The binder covers a surface where helices, loops and strands meet on a PAS domain-containing protein from Rhodospirillales. This surface mixes hydrophobic side chains with charged and polar ones.

Target sequence: MSQKAAPSLELDDSRLQRLFAYWLEKRGDRPFPAKAAIDPVEFSYILGYVTLVDVEASPRRYRFRLDGSILVALSGADYTGRYLDELPGAEYVAFIKDTYDRVVDSGEPHRYRKNGLFDQQHFSEETIILPLGDNPPAVDMLMVAVIPGDLPHQEEGKVVL

Starting design, an 81-residue minibinder: MTDEEFRRLIRRRIRRRIPDISEEELEERTEEAFDFYFYQIDSGIPDPDEDYVFEPNVPVDATDDEVIQALVFNGGRRRVR

Folding the sequences together gives this model.
């Protein structure tokens, strides 16, 4: 049985690089780590920027289980306990759903950097989406880390999920 | 152990990894970690109006890491008082 090649992500933010290395370490030779392998004290350096998302099946829905305190402060909203499909901001929600679906379908981590408009609001962020699951190939949780972009002039007051 | 005792344990573990963390940031990280662990133990969100008791199945001289392992990873128990 051959070991799966380690996924490769080109990440700009050093904290995201550390978190991805941590995820790879916990994954080992599995497709992705079990949920219990992840210990929040071991990634305290980024914990406020992390959101945990439950993946429900049949039908597939995404429920925010933990929303990082820095993300809550930046967005002005705590989405803990709410479903992605119940949130306002249809363009951003659709984009987020597409990225989550990609990870769940593939079982592979995904990275994006976005600088643009959703629902008439400017967003700048670098994000990784890391699958977790107790019973591969089923992904049953996403660990999402969002680092706001470093634009020279205007990142104040933007909504971050 | 009470949820206050659990938080103290978590705080000690964070300080070990980030010795120069500010008290404000330490409080924030502690609460984030508590919610993370609570979800892993109970699959739920802590109710601020409830008192919780966590019963790790460990010797009295267990280290903080051994307590976490027992509560979260090896099926420790909790109950509402």
């Amino acid at each position: 049985m051959s070991q799966k090649a380690a996924p490769s992500l080109e990440l700009d933010d050093s904290r995201l690089q550390r978190l991805f290395a941590y995820w790879l370490e916990k994954r080992g030779d599995r497709p992705f780590p079990a949920k219990a392998a992840i210990d929040p004290v071991e990634f305290s350096y980024i914990l406020g920027y992390v959101t945990l998302v439950d993946v429900e099946a049949s039908p597939r829905r995404y429920r925010f289980r933990l929303d990082g305190s820095i993300l809550v402060a930046l967005s002005g909203a705590d989405y803990t306990g709410r479903y992605l499909d119940e949130l306002p901001g249809a363009e951003y929600v659709a984009f987020i759903k597409d990225t989550y679906d990609r990870v769940v379908d593939s079982g592979e981590p995904h990275r994006y950097r976005k600088n643009g408009l959703f629902d008439q609001q400017h967003f700048s962020e670098e994000t990784i989406i890391l699958p977790l699951g107790d019973n591969p190939p089923a992904v049953d949780m996403l660990m999402v880390a969002v680092i706001p972009g470093d634009l020279p002039h205007q990142e104040e007051g933007k909504v971050v999920l | 152990m009470t949820d206050e005792e659990f938080r103290r344990l978590i705080r000690r573990r964070i300080r070990r990894r980030i010795p120069d963390i500010s008290e404000e940031e330490l409080e924030e990280r502690t609460e984030e970690a508590f919610d993370f662990y609570f979800y892993q133990i109970d699959s739920g969100i802590p109710d601020p109006d409830e008192d919780y008791v966590f019963e790790p199945n460990v010797p009295v001289d267990a280290t903080d890491d051994e307590v976490i392992q027992a509560l979260v990873f090896n099926g420790g128990r909790r109950r509402v008082r």

All structures and outcomes here are computed predictions, and experiments might show something different. Every mutation is made in the binder, and each mutant is compared with the template, the best design so far.

## Mutant 1

Problem: What do Y39→H and Q40→Y, both in helix 2, do together?

Solution: The mutant is a far poorer predicted binder and is set aside. In the template, Y39 hydrogen-bonds to target D54 and rests against target R65 and M141, while Q40 hydrogen-bonds to the backbone of target I38. The mutant cannot be placed reliably, so its contacts are unknown, and neither mutation can be singled out.

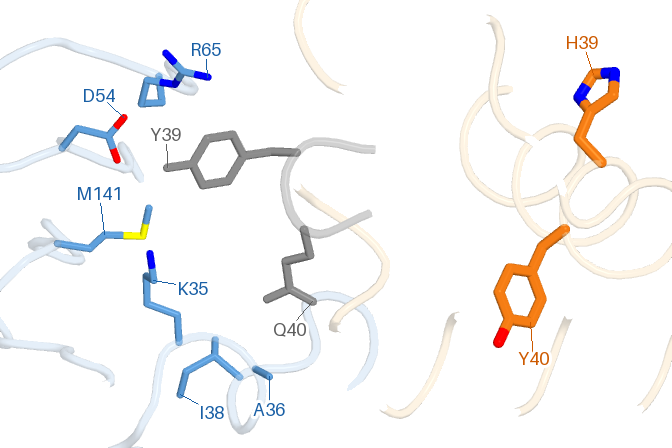
Y39→H and Q40→Y laid onto the template's pose near target I38, D54, R65 and M141, with old side chains gray, new ones orange and target residues blue. Each close-up shows one of several predicted models, with close polar atoms joined by dashes; some don't hold up in repeat predictions, and the text doesn't count them.

## Mutant 2

Problem: How does F73→E in helix 3 fare?

Solution: The modelled interaction gets much stronger, and this mutant becomes the template. F73 lies against target A36, which the glutamate only grazes. Nearby target K35 may make an acid welcome, but no salt bridge appears. Elsewhere, binder Y39 and I45 gain contacts with target R65 while other contacts are lost, so the cause is uncertain.

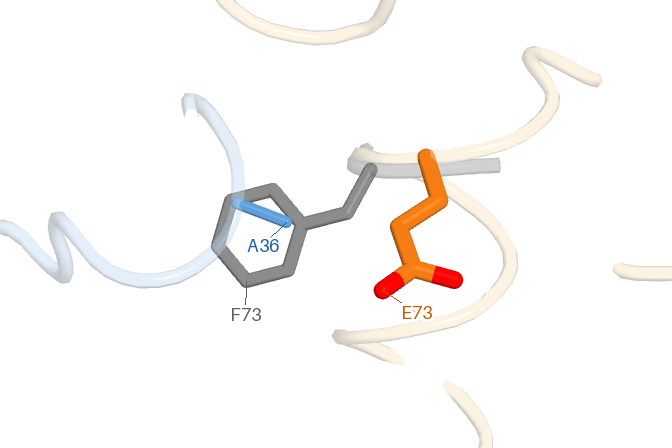
F73→E beside target A36, with the old binder laid onto the new pose.

## Mutant 3

Problem: What follows from Q40→E in helix 2 with I41→N in the adjoining loop?

Solution: The pair is predicted to weaken binding greatly, so the template stays. Q40 hydrogen-bonds to the backbone of target I38 and touches target L52, and the backbone of I41 bonds to target R65. Both replacements make only glancing contact. Glutamate lacks glutamine's hydrogen-bond donor, which may explain part of the loss.

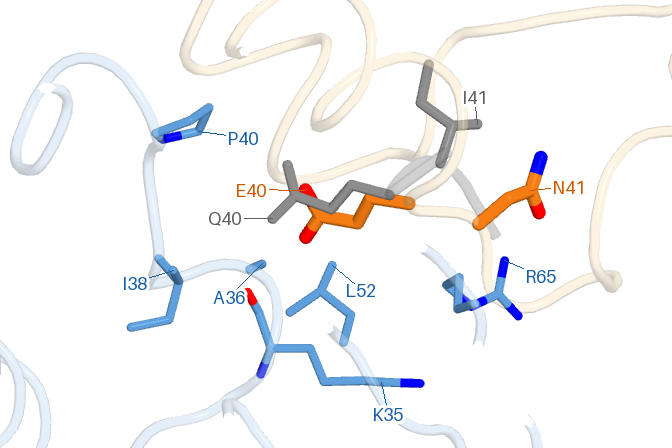
Q40→E and I41→N near target K35, I38, L52 and R65.

## Mutant 4

Problem: What is the effect of I14→Y in helix 1?

Solution: This mutant is expected to be a much weaker binder and is dropped. I14 makes a hydrophobic contact with target V41, whereas the tyrosine version has no dependable pose. The larger ring may not fit there.

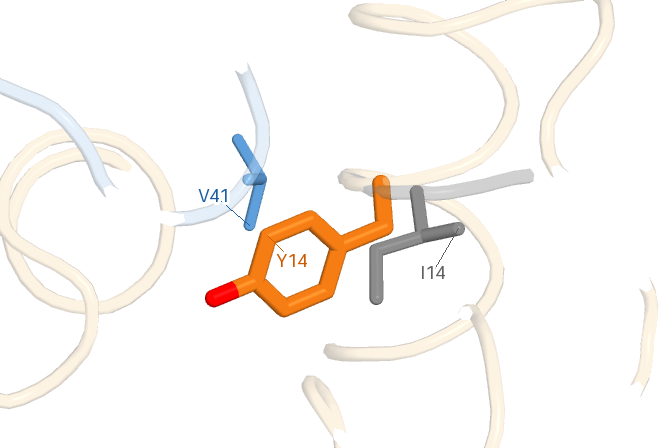
I14→Y laid onto the template's pose beside target V41.

## Mutant 5

Problem: E32→D shortens an acidic side chain in helix 2. Does it matter?

Solution: The modelled interaction gets far weaker, and E32 stays. The glutamate only brushes target S44 and L47, and the aspartate has no lasting contact. The binder shifts, losing the salt bridge from its R17 to target E42 and the contact of its F36 with target L47. The local contacts do not explain so large an effect.

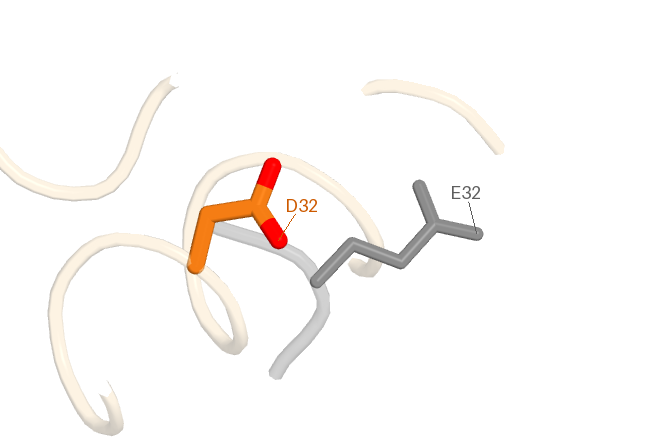
E32→D with the old binder laid onto the new pose and no target residue close enough to draw.

## Mutant 6

Problem: How do R29→M in helix 2 and I45→L in the following loop change the prediction?

Solution: The mutant is a better predicted binder, and both mutations carry forward. M29 gives up arginine's hydrogen bond to target S44 but still lies against it. L45 keeps contact with target R63 and R65 while losing target G81, and binder A33 regains target P40. Either mutation could be responsible.

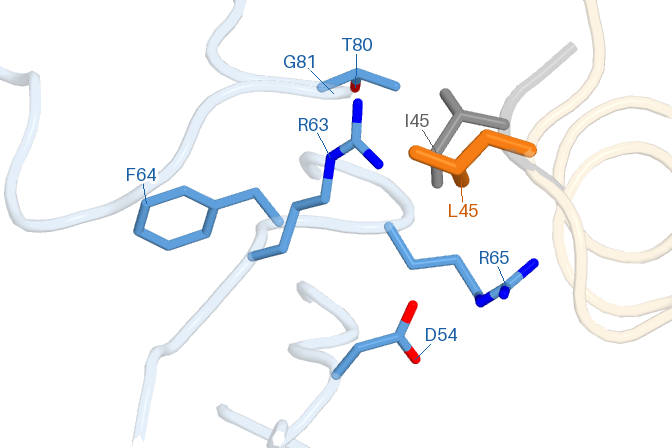
I45→L near target R63, R65 and G81.

## Mutant 7

Problem: What happens with F36→M in helix 2 and L45→F in the loop?

Solution: Together they are predicted to weaken binding sharply, and neither is kept. F36 sits in a hydrophobic pocket formed by target P40, F43, L47, L52 and L66. Methionine reaches all of these plus target V50, and F45 adds target F64 and G81. The broader contacts do not account for the result.

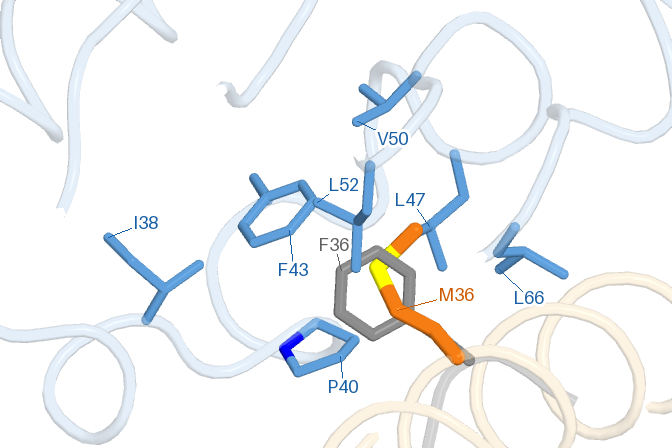
F36→M among target P40, F43, L47, V50, L52 and L66.

## Mutant 8

Problem: E32→V puts a branched, nonpolar side chain in helix 2. What results?

Solution: A much weaker binder is expected, so the template is unchanged. In this template, E32 touches target L47 and hydrogen-bonds to target S69. Valine keeps the first contact but cannot make the second, and its branching close to the backbone may also suit the helix poorly.

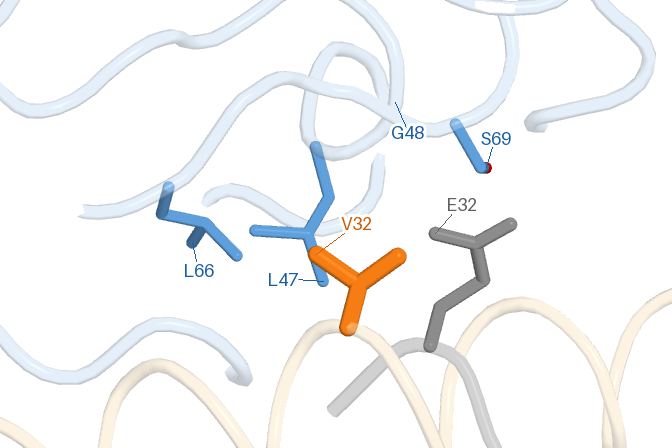
E32→V near target L47, G48, L66 and S69.

## Mutant 9

Problem: How does helix 2 respond to D35→S with F36→I?

Solution: The modelled interaction gets much weaker, and the pair is discarded. Binder position 35 only skims target L66 either way. I36 stays in the pocket but loses target L47, and binder Y39 loses its backbone bond to target R65. Isoleucine may fill the pocket less well, though serine could also destabilize the helix.

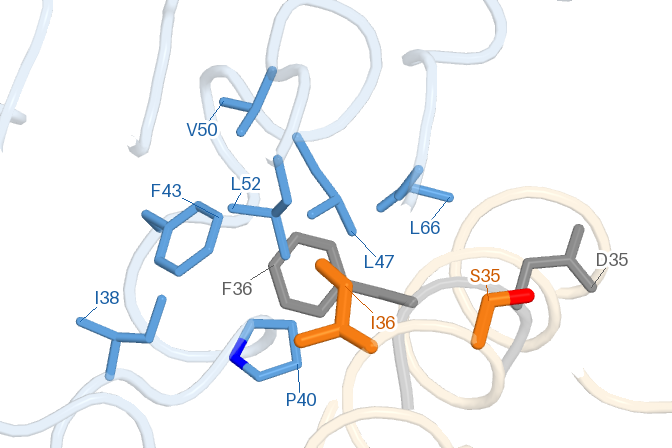
F36→I and D35→S near target P40, F43, L47, L52 and L66.

## Mutant 10

Problem: What comes of D35→E in helix 2 with V72→L in helix 3?

Solution: The pair is predicted to strengthen binding and enters the template. E35 settles against target L66, which aspartate hardly reaches, and L72 keeps valine's contact with target A36. Binder F36 gains target V50 and binder Q40 gains target L52, although E32 loses its bond to target S69. The longer side chains may give a closer fit, but their contributions cannot be separated.

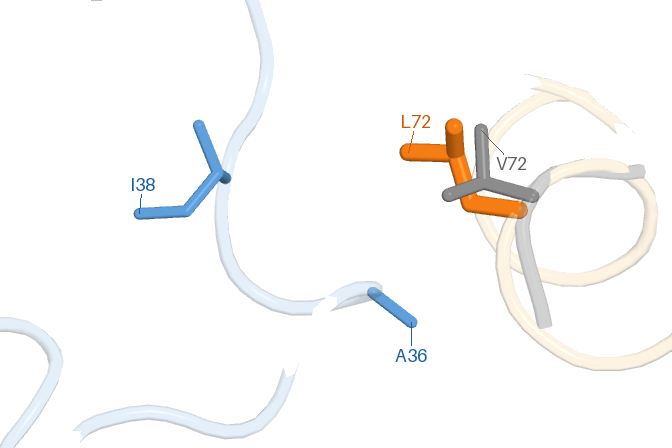
V72→L beside target A36 and I38.

## Mutant 11

Problem: E32→F brings an aromatic ring to helix 2. How does it fare?

Solution: It makes a far poorer predicted binder and is not kept. E32 lightly touches target L47, G48 and S69, whereas F32 presses against target P40, L47, L52 and L66. The pose shifts, and binder F36 loses target L47 and V50, suggesting that the two rings compete for one pocket.

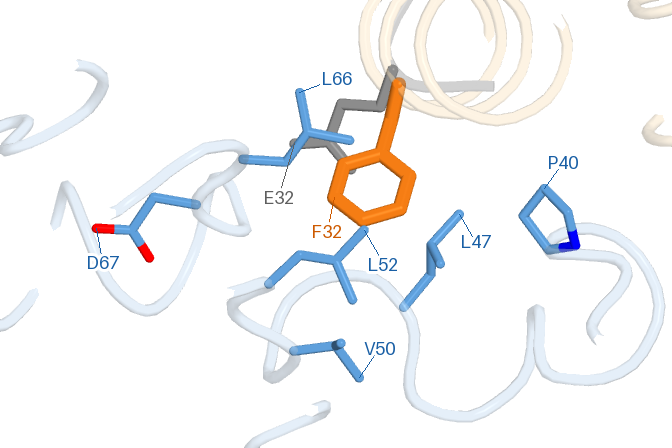
E32→F near target P40, L47, L52 and L66, with the old binder laid onto the new pose.

## Mutant 12

Problem: What does L45→I, a return to the starting loop residue, do?

Solution: Predicted binding is about the same, and L45 stays. Both isomers lie against target R63 and R65, probably along the nonpolar stretches of those arginines. This hints that R29→M drives the gain in mutant 6, although the template has since changed.

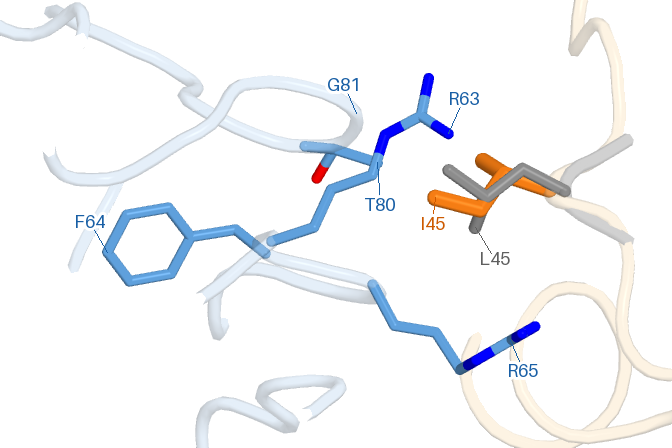
L45→I near target R63, F64 and R65.

## Mutant 13

Problem: What is the effect of R13→M in helix 1 with L45→A in the loop?

Solution: The mutant is expected to be a weaker binder, and the template holds. M13 trades a salt bridge with target D39 for contact with target V41, which binder I14 loses. A45 scarcely reaches target R63 and no longer meets target R65. Either the lost charge pair or the lost bulk could matter.

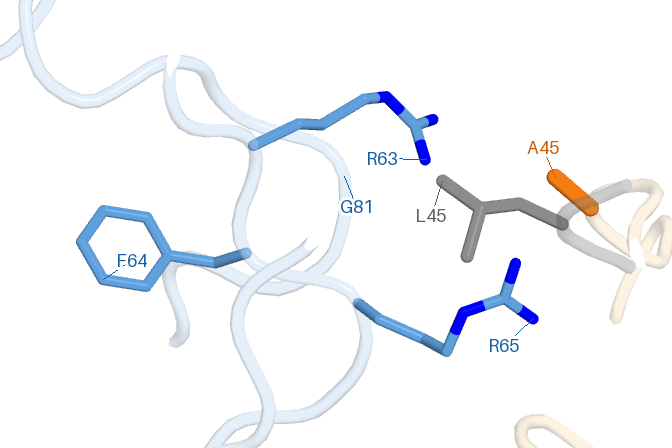
L45→A near target R63, F64 and R65.

## Mutant 14

Problem: How do E32→Q and F36→M, a turn apart in helix 2, perform together?

Solution: The modelled interaction is essentially unchanged, and the template is retained. Q32 rests against target L47, and M36 reaches the same pocket residues as phenylalanine. Methionine thus seems tolerable, which casts suspicion on L45→F in mutant 7, unless glutamine compensates here.

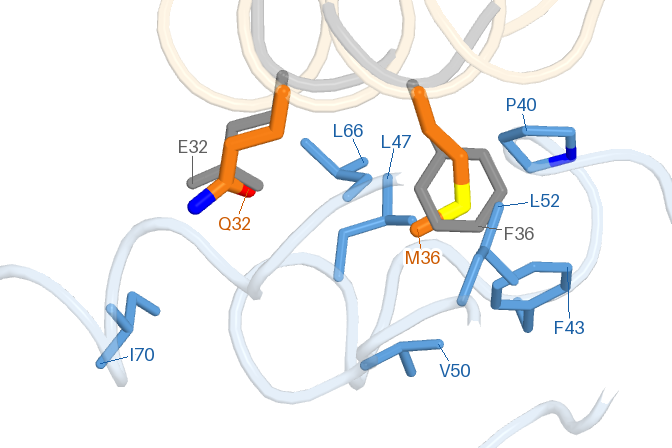
F36→M and E32→Q near target P40, F43, L47, V50, L52 and L66.

## Mutant 15

Problem: What follows from F36→L in helix 2 with L72→S in helix 3?

Solution: They are predicted to weaken binding greatly and are dropped. L36 loses target L47 and V50. S72 still meets target A36, but binder E73 no longer does. An underfilled pocket is a plausible cause, though the small polar serine may contribute.

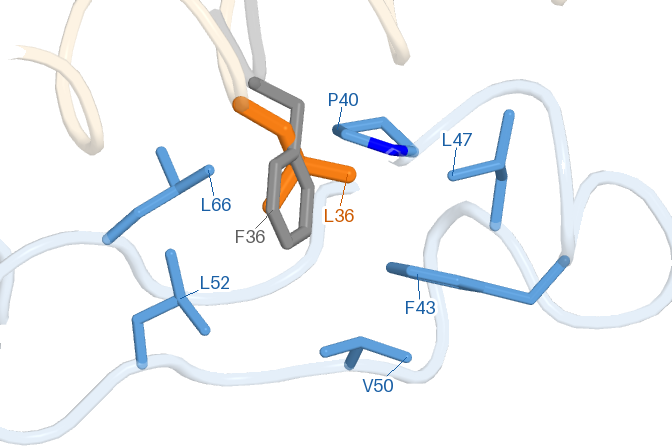
F36→L among target P40, F43, L47, V50, L52 and L66.

## Mutant 16

Problem: What happens with F36→V in helix 2 and I41→E in the loop?

Solution: The result is a much poorer predicted binder, so the template stays. V36 retains only target P40 and L66. E41 gains a backbone bond to target R65, but binder D42 and S43 lose theirs. Both the emptier pocket and the altered loop contacts may be costly.

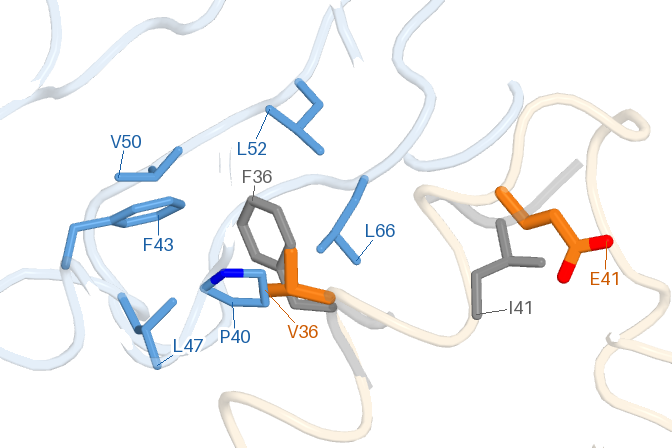
F36→V and I41→E with target P40, F43, L47, V50, L52 and L66.

## Mutant 17

Problem: How does E32→D in helix 2 fare alongside L72→V in helix 3?

Solution: The modelled interaction gets far weaker, and neither mutation is kept. D32 gains a hydrogen bond to target S69, and V72 still touches target A36, but binder F36 loses target L47 and V50. Together with mutant 5, this suggests that aspartate disturbs how the ring sits in the pocket.

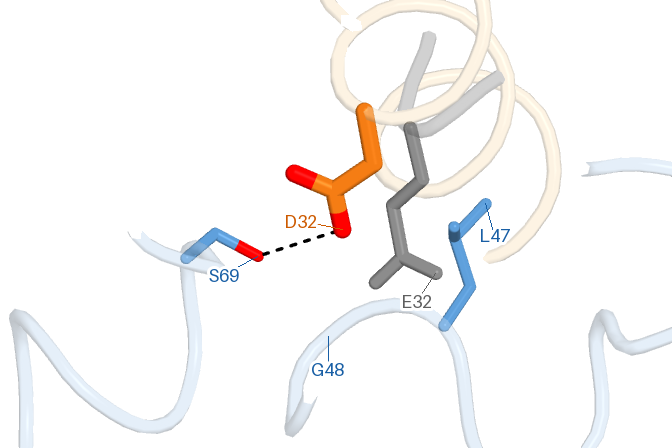
E32→D near target L47, G48 and S69.

## What this target wants

The best design is mutant 10, a far better predicted binder than the start. It carries R29→M, D35→E, I45→L, V72→L and F73→E.

Final sequence: MTDEEFRRLIRRRIRRRIPDISEEELEEMTEEAFEFYFYQIDSGLPDPDEDYVFEPNVPVDATDDEVIQALLENGGRRRVR

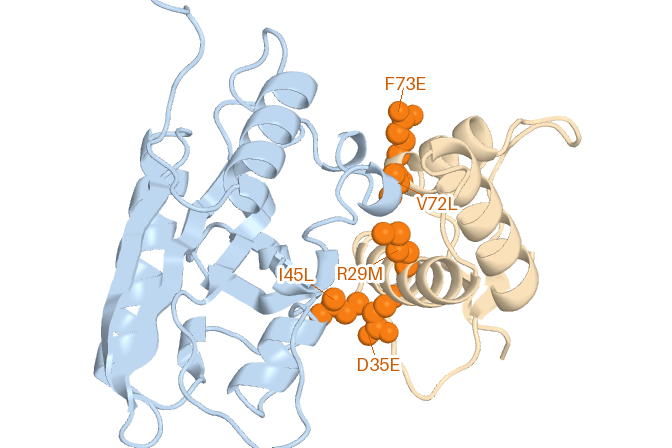
The final complex, with the target pale blue, the binder pale orange and side chains that differ from the start as orange spheres.

The predictions favor phenylalanine, or possibly methionine, at binder position 36, spanning target P40, F43, L47, V50, L52 and L66. Mutants with leucine, isoleucine or valine there fare much worse, though each carries a second mutation. Beside the pocket, binder position 32 does best with a long polar side chain, glutamate or apparently glutamine, and poorly with aspartate, valine or phenylalanine.

Around this core, the favored binder pairs R13 with target D39, sets I14, R17 and Y37 against target V41, and bonds Q40 to the backbone of target I38. Its backbone at positions 39, 42 and 43 holds target R65, with leucine or isoleucine at 45 alongside. Binder M29, E35 and L72 add contacts with target S44, L66 and A36, respectively. The predictions argue against aromatic rings in place of binder I14 or E73, and against adding hydrophobic contacts at the expense of the ring already in the pocket.